Redesigning an antibody Fv against a plant B3 domain

The starting design is an antibody Fv, the paired variable domains of a heavy and a light chain, set against a TF-B3 domain-containing protein from the plant order Malpighiales. All structures here are computed, and every effect on binding is a call based on how a modelled interface was rated, with nothing measured.

Target sequence: MEQHLFTKLLSQTDTSHRLTIPVANLGDFDIPSGQHAINIEATDTTEQQWTFTLSIRRNNNPNPRPVFNGQWIRFVREKGLRAGDRIVFSRQQTEGDGVQYRIRAEREIFNIWVNVQ

Starting design: VH: EVQLQESGPSLVKPSQTLSLTCSVTGDSITRRLWSWIRKFPGNKLEYMGYISRKGKAHYHPSLKSRISITRDTSKNQHYLQLSSVTTEDTATYYCANNKGEYWGEGTLVTVSA VL: DIVLTQSPATLSVTPGDSVSLSCRASQSVGNLLHWYQQKSHESPRLLIKYATQRLSGIPSRFSGSGSGTDFTLSINSVETEDFGMYFCQQTFGNTRTFGGGTKLEIK

In silico complex, binder last:
Amino acid sequence: MEQHLFTKLLSQTDTSHRLTIPVANLGDFDIPSGQHAINIEATDTTEQQWTFTLSIRRNNNPNPRPVFNGQWIRFVREKGLRAGDRIVFSRQQTEGDGVQYRIRAEREIFNIWVNVQ
Amino acid sequence: EVQLQESGPSLVKPSQTLSLTCSVTGDSITRRLWSWIRKFPGNKLEYMGYISRKGKAHYHPSLKSRISITRDTSKNQHYLQLSSVTTEDTATYYCANNKGEYWGEGTLVTVSA
Amino acid sequence: DIVLTQSPATLSVTPGDSVSLSCRASQSVGNLLHWYQQKSHESPRLLIKYATQRLSGIPSRFSGSGSGTDFTLSINSVETEDFGMYFCQQTFGNTRTFGGGTKLEIK
């Protein structure tokens, strides 16, 4: 039903500029051959819609560094995220029409990860 | 294919509630995000808000105190209510999917005494 | 709110001319900028999403470019069916906003 794609502990750069995504998870986004950026529609735990731009490196670079831009920094600011918080990114097969991405932000409080709405 | 049609009164008096229906055919309203947009005289477009696949609405902050977007999944319809209208709410009202790929024909609502 | 400024307000051309319509954002919107056409008495029609991506069924004479704050819609060899209003829209901000439009009219 819901497939986990990645969990990322946010760095200071992730909360101030862009989110660097683990390279091992890039294949889960079904990026068309030859494309260097795609837009990902994700829904948060309040059912608010976000568009993140996944930028990937050009073909002639052996060490790609995929990042989320687009509304990423607005997501950080609206949720009040900071370094040490984490995000959980997943996808869900929807009835009949395809894939819905979901994003959840979490904060560690007394050794328990709590949803940040 | 997906088609949308707005319906409702074309004339509303100040202080009343403007109520519009968007009827959707060709897809279930639970499979997409649906939005309301209005166009004022003078070609100014304003995004009003949307309703999620699970039925939760999100609104433009300037309208939040007066707007309600709801749905009836059994009729495959979603609804706009805008309370306490003034003549400044006179506009053509459109429903659309939130990506802007499908639009209704629009309905002119005039607010006047 | 993010303000989108479109210029020129009106663009008068002869069919066959090539034109460029400008949209400038008051702050960066990345590539979250979209172009709509609206002909008289019709609903808006999405032409270009994410600055450069033409929707299926949109003629190849339409193209989009730019990122950040400066965006352009180009129409190569305008056809009589292209006359009407053109709006840009951003979906980056807390609120989605539209530009004031450019009217493309016959000279």

Binder residues carry H: or L: for the heavy or light chain, and unprefixed residues belong to the target. Numbering runs sequentially along each chain and follows no antibody scheme.

The Fv lies across a patch of the target's strands. CDR-H2 gathers around Thr46, Glu47 and Gln48, with H:Lys54 forming a salt bridge to Glu47, while H:Leu33 and H:Tyr50 meet Gln49. On the light chain, L:Tyr50 reaches Asn39, Glu41 and Thr51, and L:Leu32 sits against Thr51 and Gln71. CDR-L3 holds the loop at Gly70 and Gln71 and extends to Arg74 on a helix. Each variant is built on, and compared with, the best design so far, called the parent.

Variant 1. H:L33Y/H:S52T/H:R53P alters the CDR-H1 leucine resting on Gln49, the CDR-H2 serine against Glu47 and a neighbouring arginine that grazes Thr43 and Gln100. From what the model says, the combination likely diminishes binding, so the parent stays. H:Tyr33 and H:Thr52 gain hydrogen bonds to Thr43 and Glu47, but H:Tyr50 and H:His58 lose theirs to the backbone of Gln49 and Thr46, and H:Lys56 leaves Glu47. The new bonds apparently do not pay for a loosened CDR-H2, though no single replacement can be blamed.

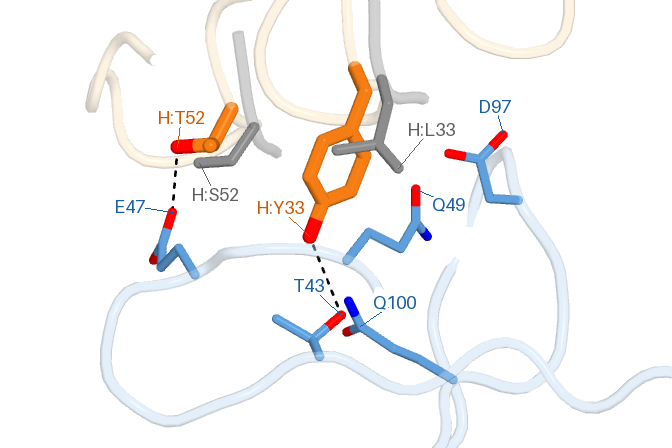
H:L33Y/H:S52T near the target's Thr43, Glu47 and Gln49, with old side chains in gray, new ones in orange and target residues in blue. Throughout, dashed lines are the polar contacts of just the one model drawn; the description keeps to bonds found in a majority of the models.

Variant 2. L:Q27L/L:G93P replaces a CDR-L1 glutamine with no lasting hold on the target and a CDR-L3 glycine that brushes Gln71 and Arg74. The pair is expected to lower affinity sharply and is dropped. The model cannot place this binder reliably. Proline is the likelier cause, since it would restrict a loop that binds Gln71 through its backbone.

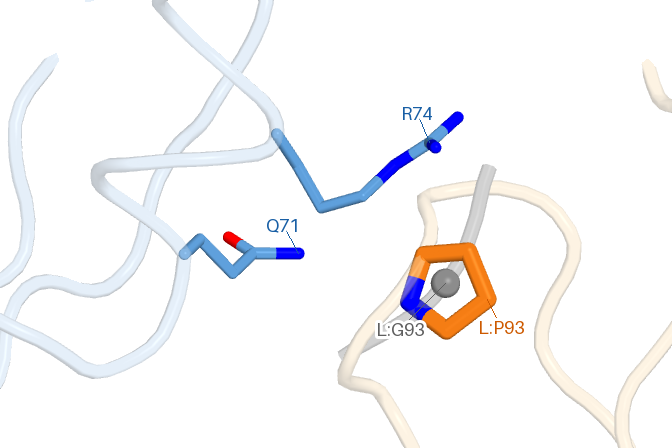
L:G93P beside the target's Gln71 and Arg74.

Variant 3. H:K54P replaces the CDR-H2 lysine that pairs with Glu47 while lying close to the like-charged Arg102. Set against the parent, this variant is predicted to be a much weaker binder, and the lysine stays. No dependable complex emerges. Proline removes the salt bridge and constrains the backbone, and either could outweigh any relief from repulsion by Arg102.

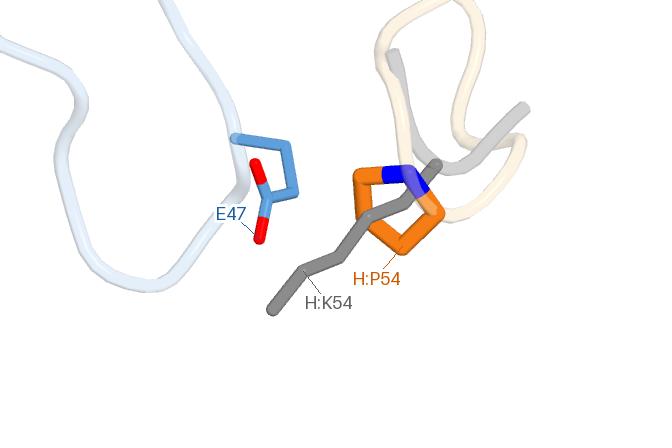
H:K54P next to the target's Glu47.

Variant 4. L:L32I swaps the CDR-L1 leucine touching Thr51 and Gln71 for its isomer. Its modelled affinity seems about the same as the parent's, and the leucine is retained. Isoleucine keeps Thr51 but lets go of Gln71, while L:Asn94 settles against Arg74. A nonpolar side chain of the same size appears to do much the same job.

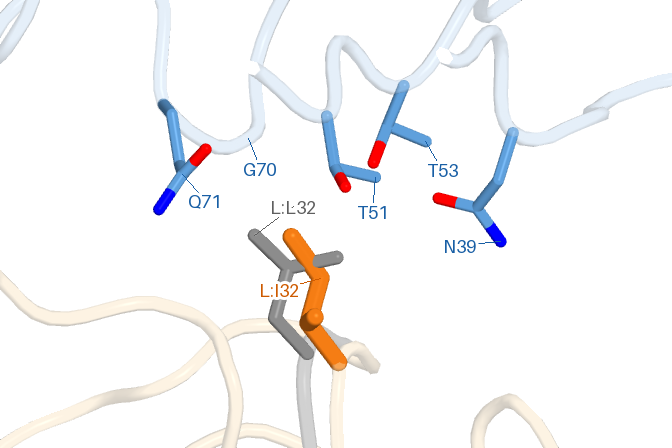
L:L32I among the target's Thr51, Gly70 and Gln71.

Variant 5. H:T30S/H:H58N/L:T95N changes two threonines that do not engage the target, along with the CDR-H2 histidine that bonds to the backbone of Thr46 and Glu47 and leans on Glu47 and Gln48. By the model's account, this likely has no real effect on binding, and the parent stands. H:Asn58 only skims Glu47 and Gln48, while L:Asn94 gains a hydrogen bond to Glu78. Either the histidine's bonds are worth little or that gain offsets them.

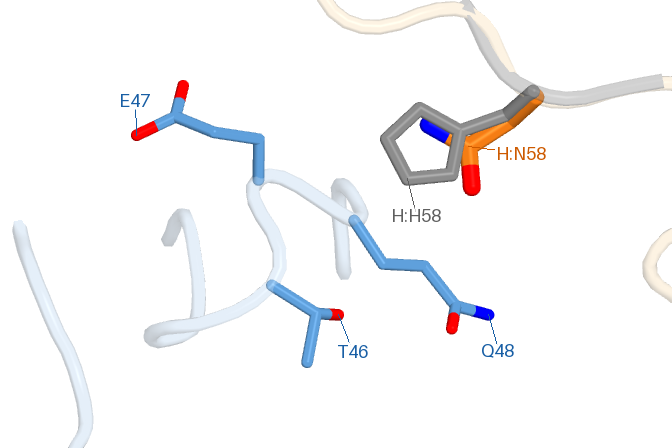
H:H58N alongside the target's Thr46, Glu47 and Gln48.

Variant 6. L:L32P puts proline in place of the leucine against Thr51 and Gln71. The replacement is expected to cut affinity steeply and is set aside. The binder's position becomes uncertain. Unlike isoleucine, proline has little reach and no backbone NH, so it probably gives up the contact and distorts CDR-L1 as well.

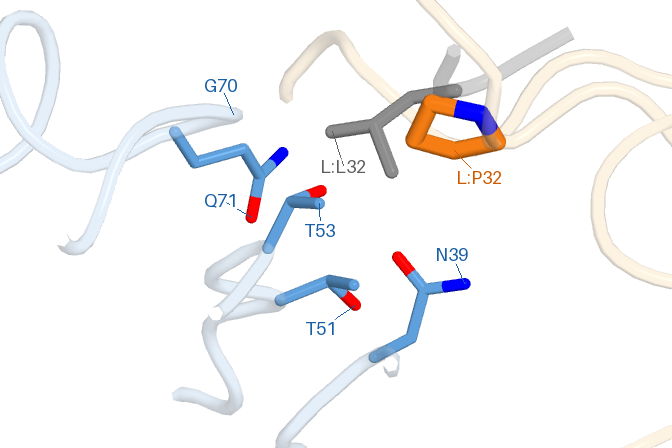
L:L32P with the target's Thr51, Gly70 and Gln71.

Variant 7. H:S52R/H:R53T/L:Q53T replaces the serine against Glu47, the arginine skirting Thr43 and Gln100, and a CDR-L2 glutamine in slight contact with Asn39. The result is a far weaker binder in the prediction, so the parent is kept. There is no trustworthy pose to inspect. Arginine might seem a natural partner for Glu47, but it may not fit where serine sits, and the other replacements could also contribute.

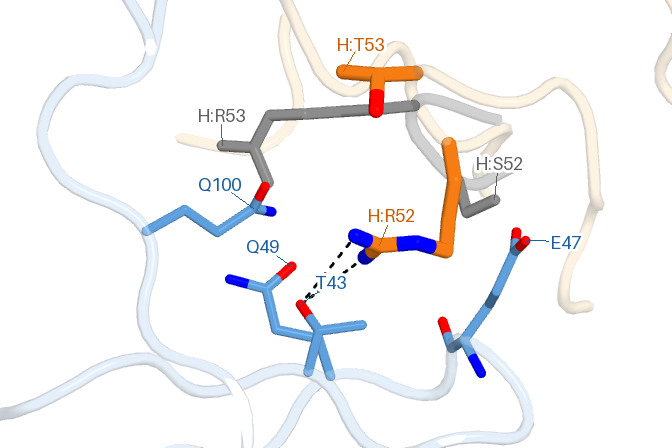
H:S52R/H:R53T near the target's Thr43, Glu47, Gln49 and Gln100.

Variant 8. H:L33K/H:Y50W changes both the leucine lying on Gln49 and the CDR-H2 tyrosine bonded to that residue's backbone. Computed affinity falls far below the parent's, and neither replacement is kept. The model finds no convincing arrangement. Tryptophan lacks the tyrosine's hydroxyl and lysine brings charge to a packing position, so either might spoil the hold on Gln49.

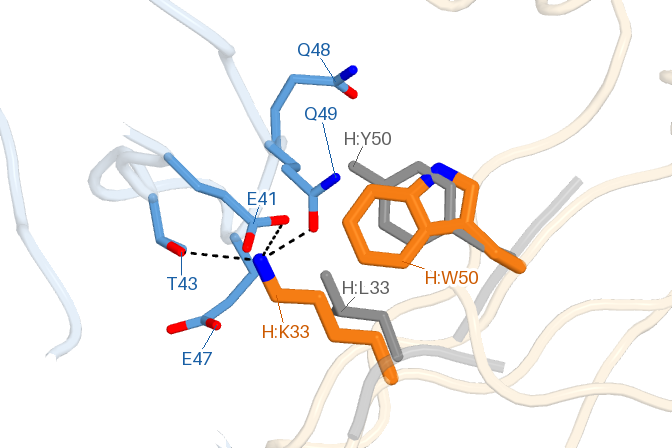
H:L33K/H:Y50W around the target's Glu47, Gln48 and Gln49.

Variant 9. H:S52R/L:G93T/L:N94H alters the serine beside Glu47, the glycine near Gln71 and Arg74, and the CDR-L3 asparagine that hydrogen-bonds to Arg74. The model suggests that this greatly diminishes binding, leaving the parent in place. The docking is too uncertain to read. Sharing H:S52R with variant 7 makes that arginine a suspect, although a branched threonine in place of glycine could also strain CDR-L3.

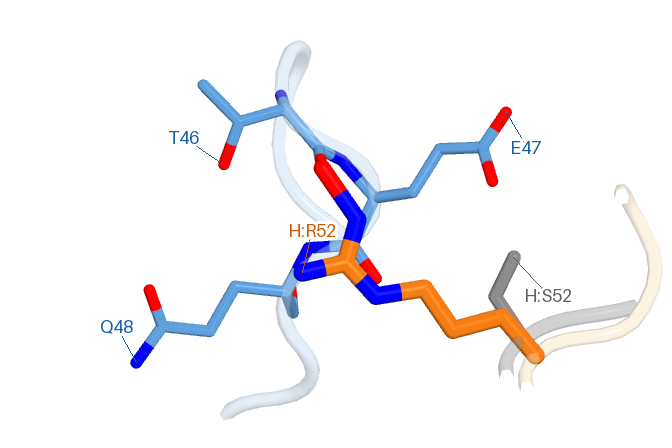
H:S52R by the target's Thr46, Glu47 and Gln48.

Variant 10. H:K99R replaces a CDR-H3 lysine that only just reaches Glu41. It is expected to raise affinity for the target, and this variant becomes the parent. H:Arg99 forms salt bridges with Glu41 and Asp97 and lies against the latter, while L:Tyr50 gives up its hydrogen bond to Glu41. The charge is unchanged, so the gain probably comes from arginine's longer reach and broad guanidinium group, which can span the gap between an acidic strand residue and an acidic loop residue.

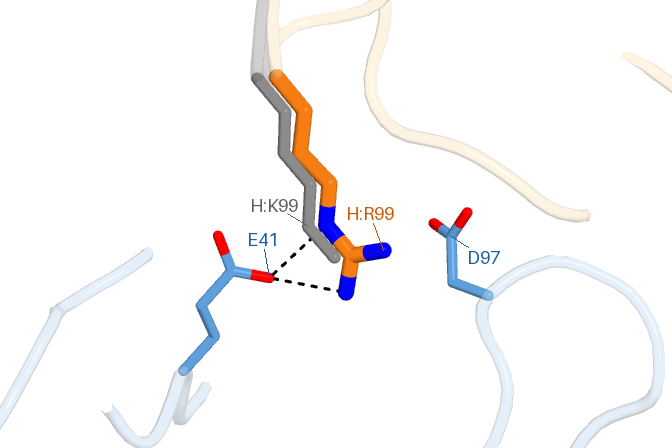
H:K99R with the target's Glu41 and Asp97.

Variant 11. H:H58F/H:N98Y replaces the histidine at Thr46, Glu47 and Gln48, plus a CDR-H3 asparagine that makes no regular contact. Against the parent, this is predicted to be a stronger binder, and both replacements are carried forward. H:Phe58 forfeits the backbone hydrogen bonds but still covers Glu47 and Gln48, and H:Tyr98 adds a contact with Gln49. Elsewhere, H:Arg32 meets Gly96 and L:Tyr50 regains Glu41. Aromatic rings plausibly suit the methylene stretches of these polar side chains, but the credit cannot be divided.

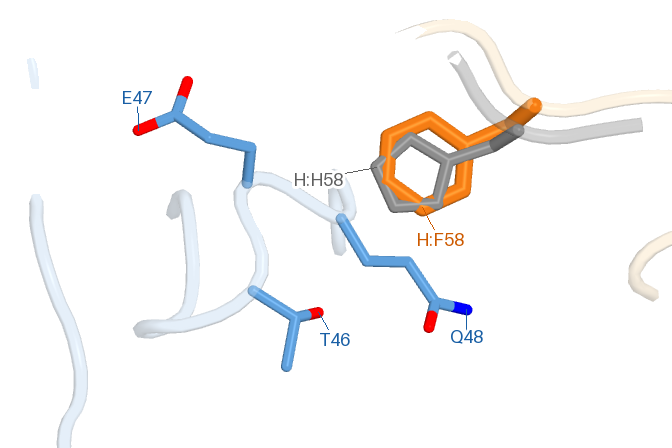
H:H58F beside the target's Thr46, Glu47 and Gln48.

Variant 12. H:Y50E/H:Y98E/L:N94D puts acids in place of the tyrosines on Gln49 and the asparagine bonded to Arg74. Predicted affinity is much lower than the parent's, and the set is discarded. No well-defined complex results. The likely trouble is that aromatic cover on Gln49 is stripped away while negative charge is added against a site already bearing Glu41 and Glu47.

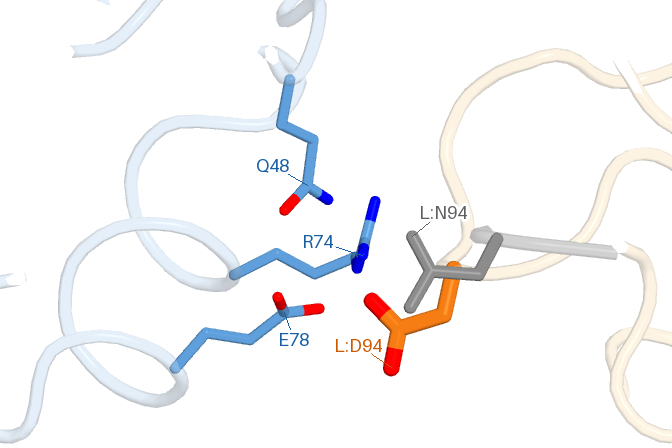
L:N94D, with the variant laid onto the parent's pose, near the target's Gln48, Arg74 and Glu78.

Variant 13. L:L32D replaces the leucine, which in this parent touches Thr51, Gly70 and Gln71. According to the model, it likely weakens binding severely, so the leucine remains. The binder shifts to a different pose, in which the aspartate has no stable partner. The heavy chain suffers too, as H:Ser52 and H:Lys56 lose Glu47 and H:Arg31 loses a salt bridge to Glu95. Burying a short, charged side chain against this uncharged patch is presumably too costly.

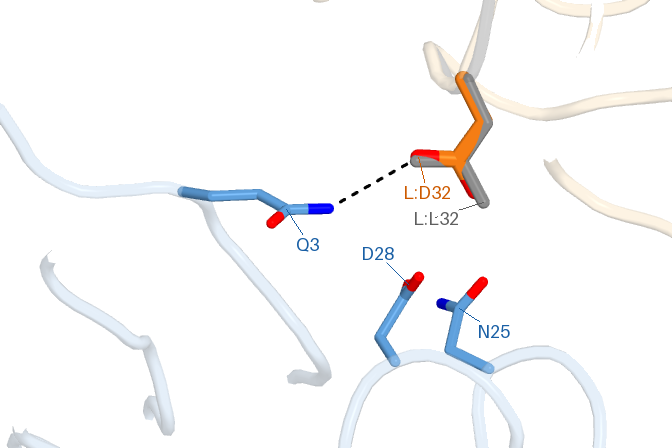
L:L32D, with the old binder laid onto the new pose, shown with the target's Gln3, Asn25 and Asp28.

Variant 14. H:S52K replaces the serine that now hydrogen-bonds to Glu47. A large drop in affinity is expected, and the parent is unchanged. The model settles on no clear binding mode. Because this replacement stands alone, it strengthens the suspicion from variants 7 and 9 that a long side chain does not fit here, even with a charge complementary to Glu47.

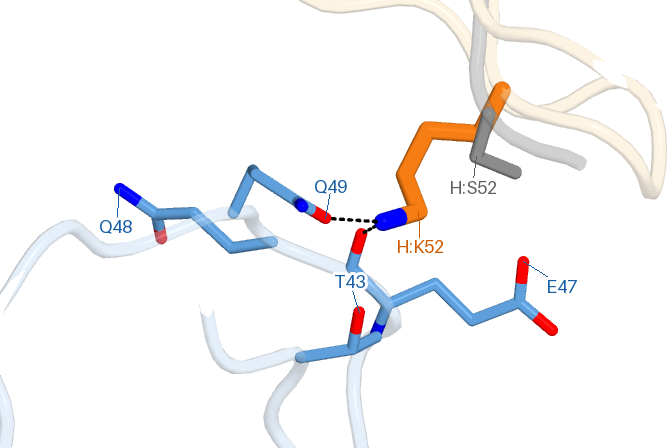
H:S52K near the target's Glu47, Gln48 and Gln49.

Variant 15. H:S52W/L:N94I removes the serine's hydrogen bond to Glu47 and the asparagine's to Arg74. This variant is computed to be a far weaker binder than the parent and goes no further. Its placement is unreliable. Tryptophan fits the pattern of large residues faring poorly in place of H:Ser52, though the isoleucine may share the blame.

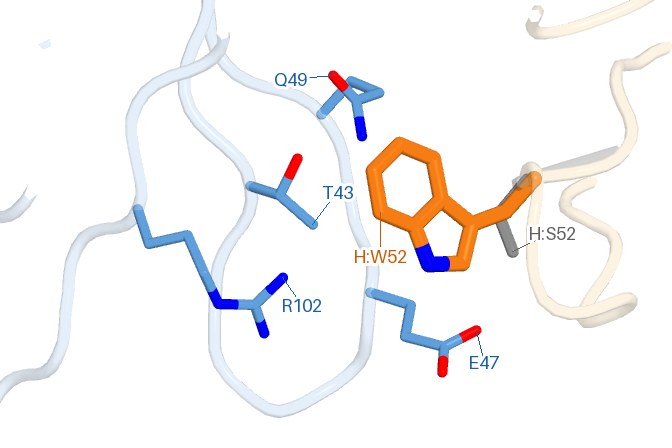
H:S52W with the target's Thr43, Glu47, Gln49 and Arg102.

Variant 16. H:R53Y/L:F92E/L:N94S changes an arginine now salt-bridged to Asp97, a CDR-L3 phenylalanine lying on Gly70 and Gln71, and the asparagine at Arg74. Modelled affinity appears higher than the parent's, making this the new parent. H:Tyr53 hydrogen-bonds to Asp97 and rests against Gln100. L:Glu92 keeps the position's backbone bond to Gln71 and adds both a backbone bond and a salt bridge to Arg74, which L:Ser94 merely brushes. L:Tyr50 loses its bond to Glu41. This acid has a positive partner, which may explain why it is accommodated, but none of the replacements is tested alone.

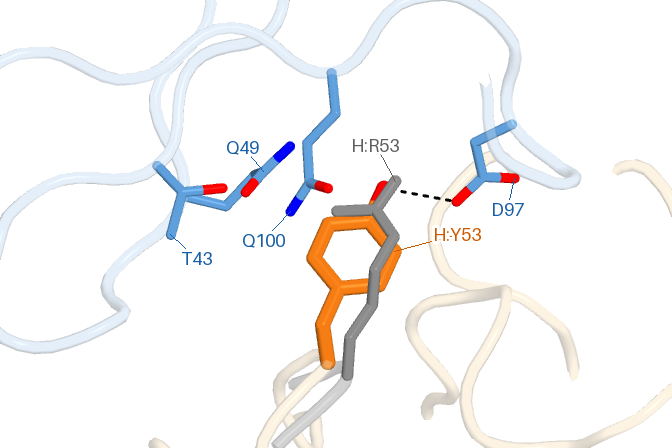
H:R53Y near the target's Asp97 and Gln100.

Variant 17. H:R32D reverses the charge of a CDR-H1 arginine that lies along Gly96 and Asp97, bonding to the backbone of the first and forming a salt bridge with the second. The model indicates that binding is likely about unchanged, and the arginine is kept. The aspartate stays clear of the target. H:Tyr53 and H:Arg99 lose hydrogen bonds to Asp97 and H:Lys54 loses its salt bridge to Glu47, while only H:Ser52 gains contact, with Glu47. The contacts do not explain why so much loss costs so little.

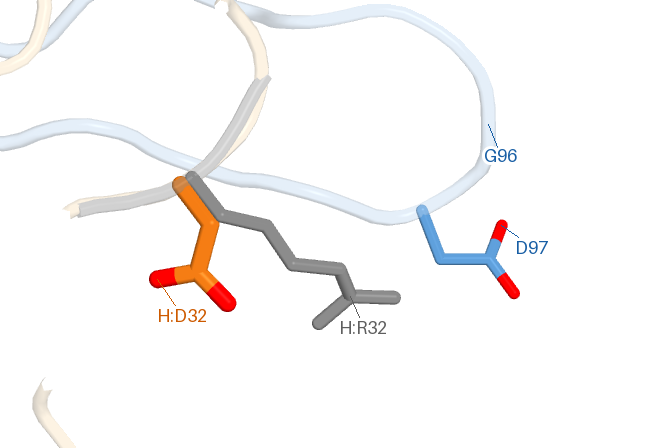
H:R32D beside the target's Gly96 and Asp97.

The best design overall is variant 16, which carries H:R53Y/H:H58F/H:N98Y/H:K99R/L:F92E/L:N94S. It is predicted to bind far better than the starting design, and its interface is modelled with confidence.

Final design: VH: EVQLQESGPSLVKPSQTLSLTCSVTGDSITRRLWSWIRKFPGNKLEYMGYISYKGKAFYHPSLKSRISITRDTSKNQHYLQLSSVTTEDTATYYCANYRGEYWGEGTLVTVSA VL: DIVLTQSPATLSVTPGDSVSLSCRASQSVGNLLHWYQQKSHESPRLLIKYATQRLSGIPSRFSGSGSGTDFTLSINSVETEDFGMYFCQQTEGSTRTFGGGTKLEIK

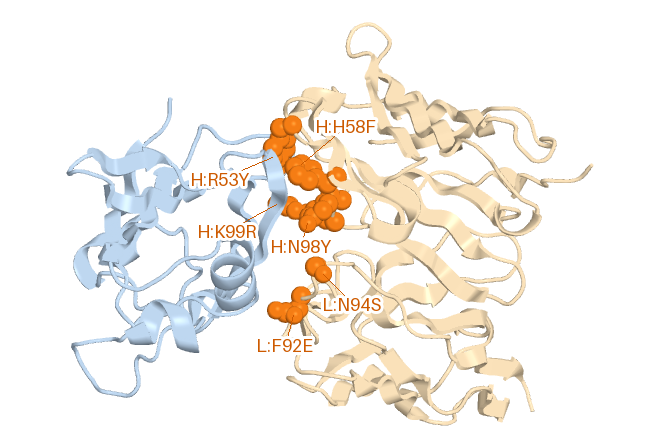
The whole final complex, with the target in pale blue, the binder in pale orange and side chains that differ from the start as orange spheres.

The predictions favor a binder that covers the stretch from Glu47 to Gln49 with aromatic and nonpolar side chains, here H:Leu33, H:Tyr50, H:Phe58 and H:Tyr98. Charges do best with a specific partner in reach: H:Arg99 for Glu41 and Asp97, H:Lys54 for Glu47, and L:Glu92 for Arg74. H:Arg99 is the only gain isolated by a single replacement. H:Tyr53 and H:Arg32 also engage the loop around Asp97, though the latter seems dispensable. On the light chain, the predictions favor leucine or isoleucine at L:32 against Thr51, and the best design keeps CDR-L3's backbone bonds to Gln71.

They also favor keeping a small serine at H:52, where every larger residue tried appears in a variant with weaker predicted binding. Best avoided are prolines in the contacting loops and acids on the uncharged surfaces at Gln49 and Thr51.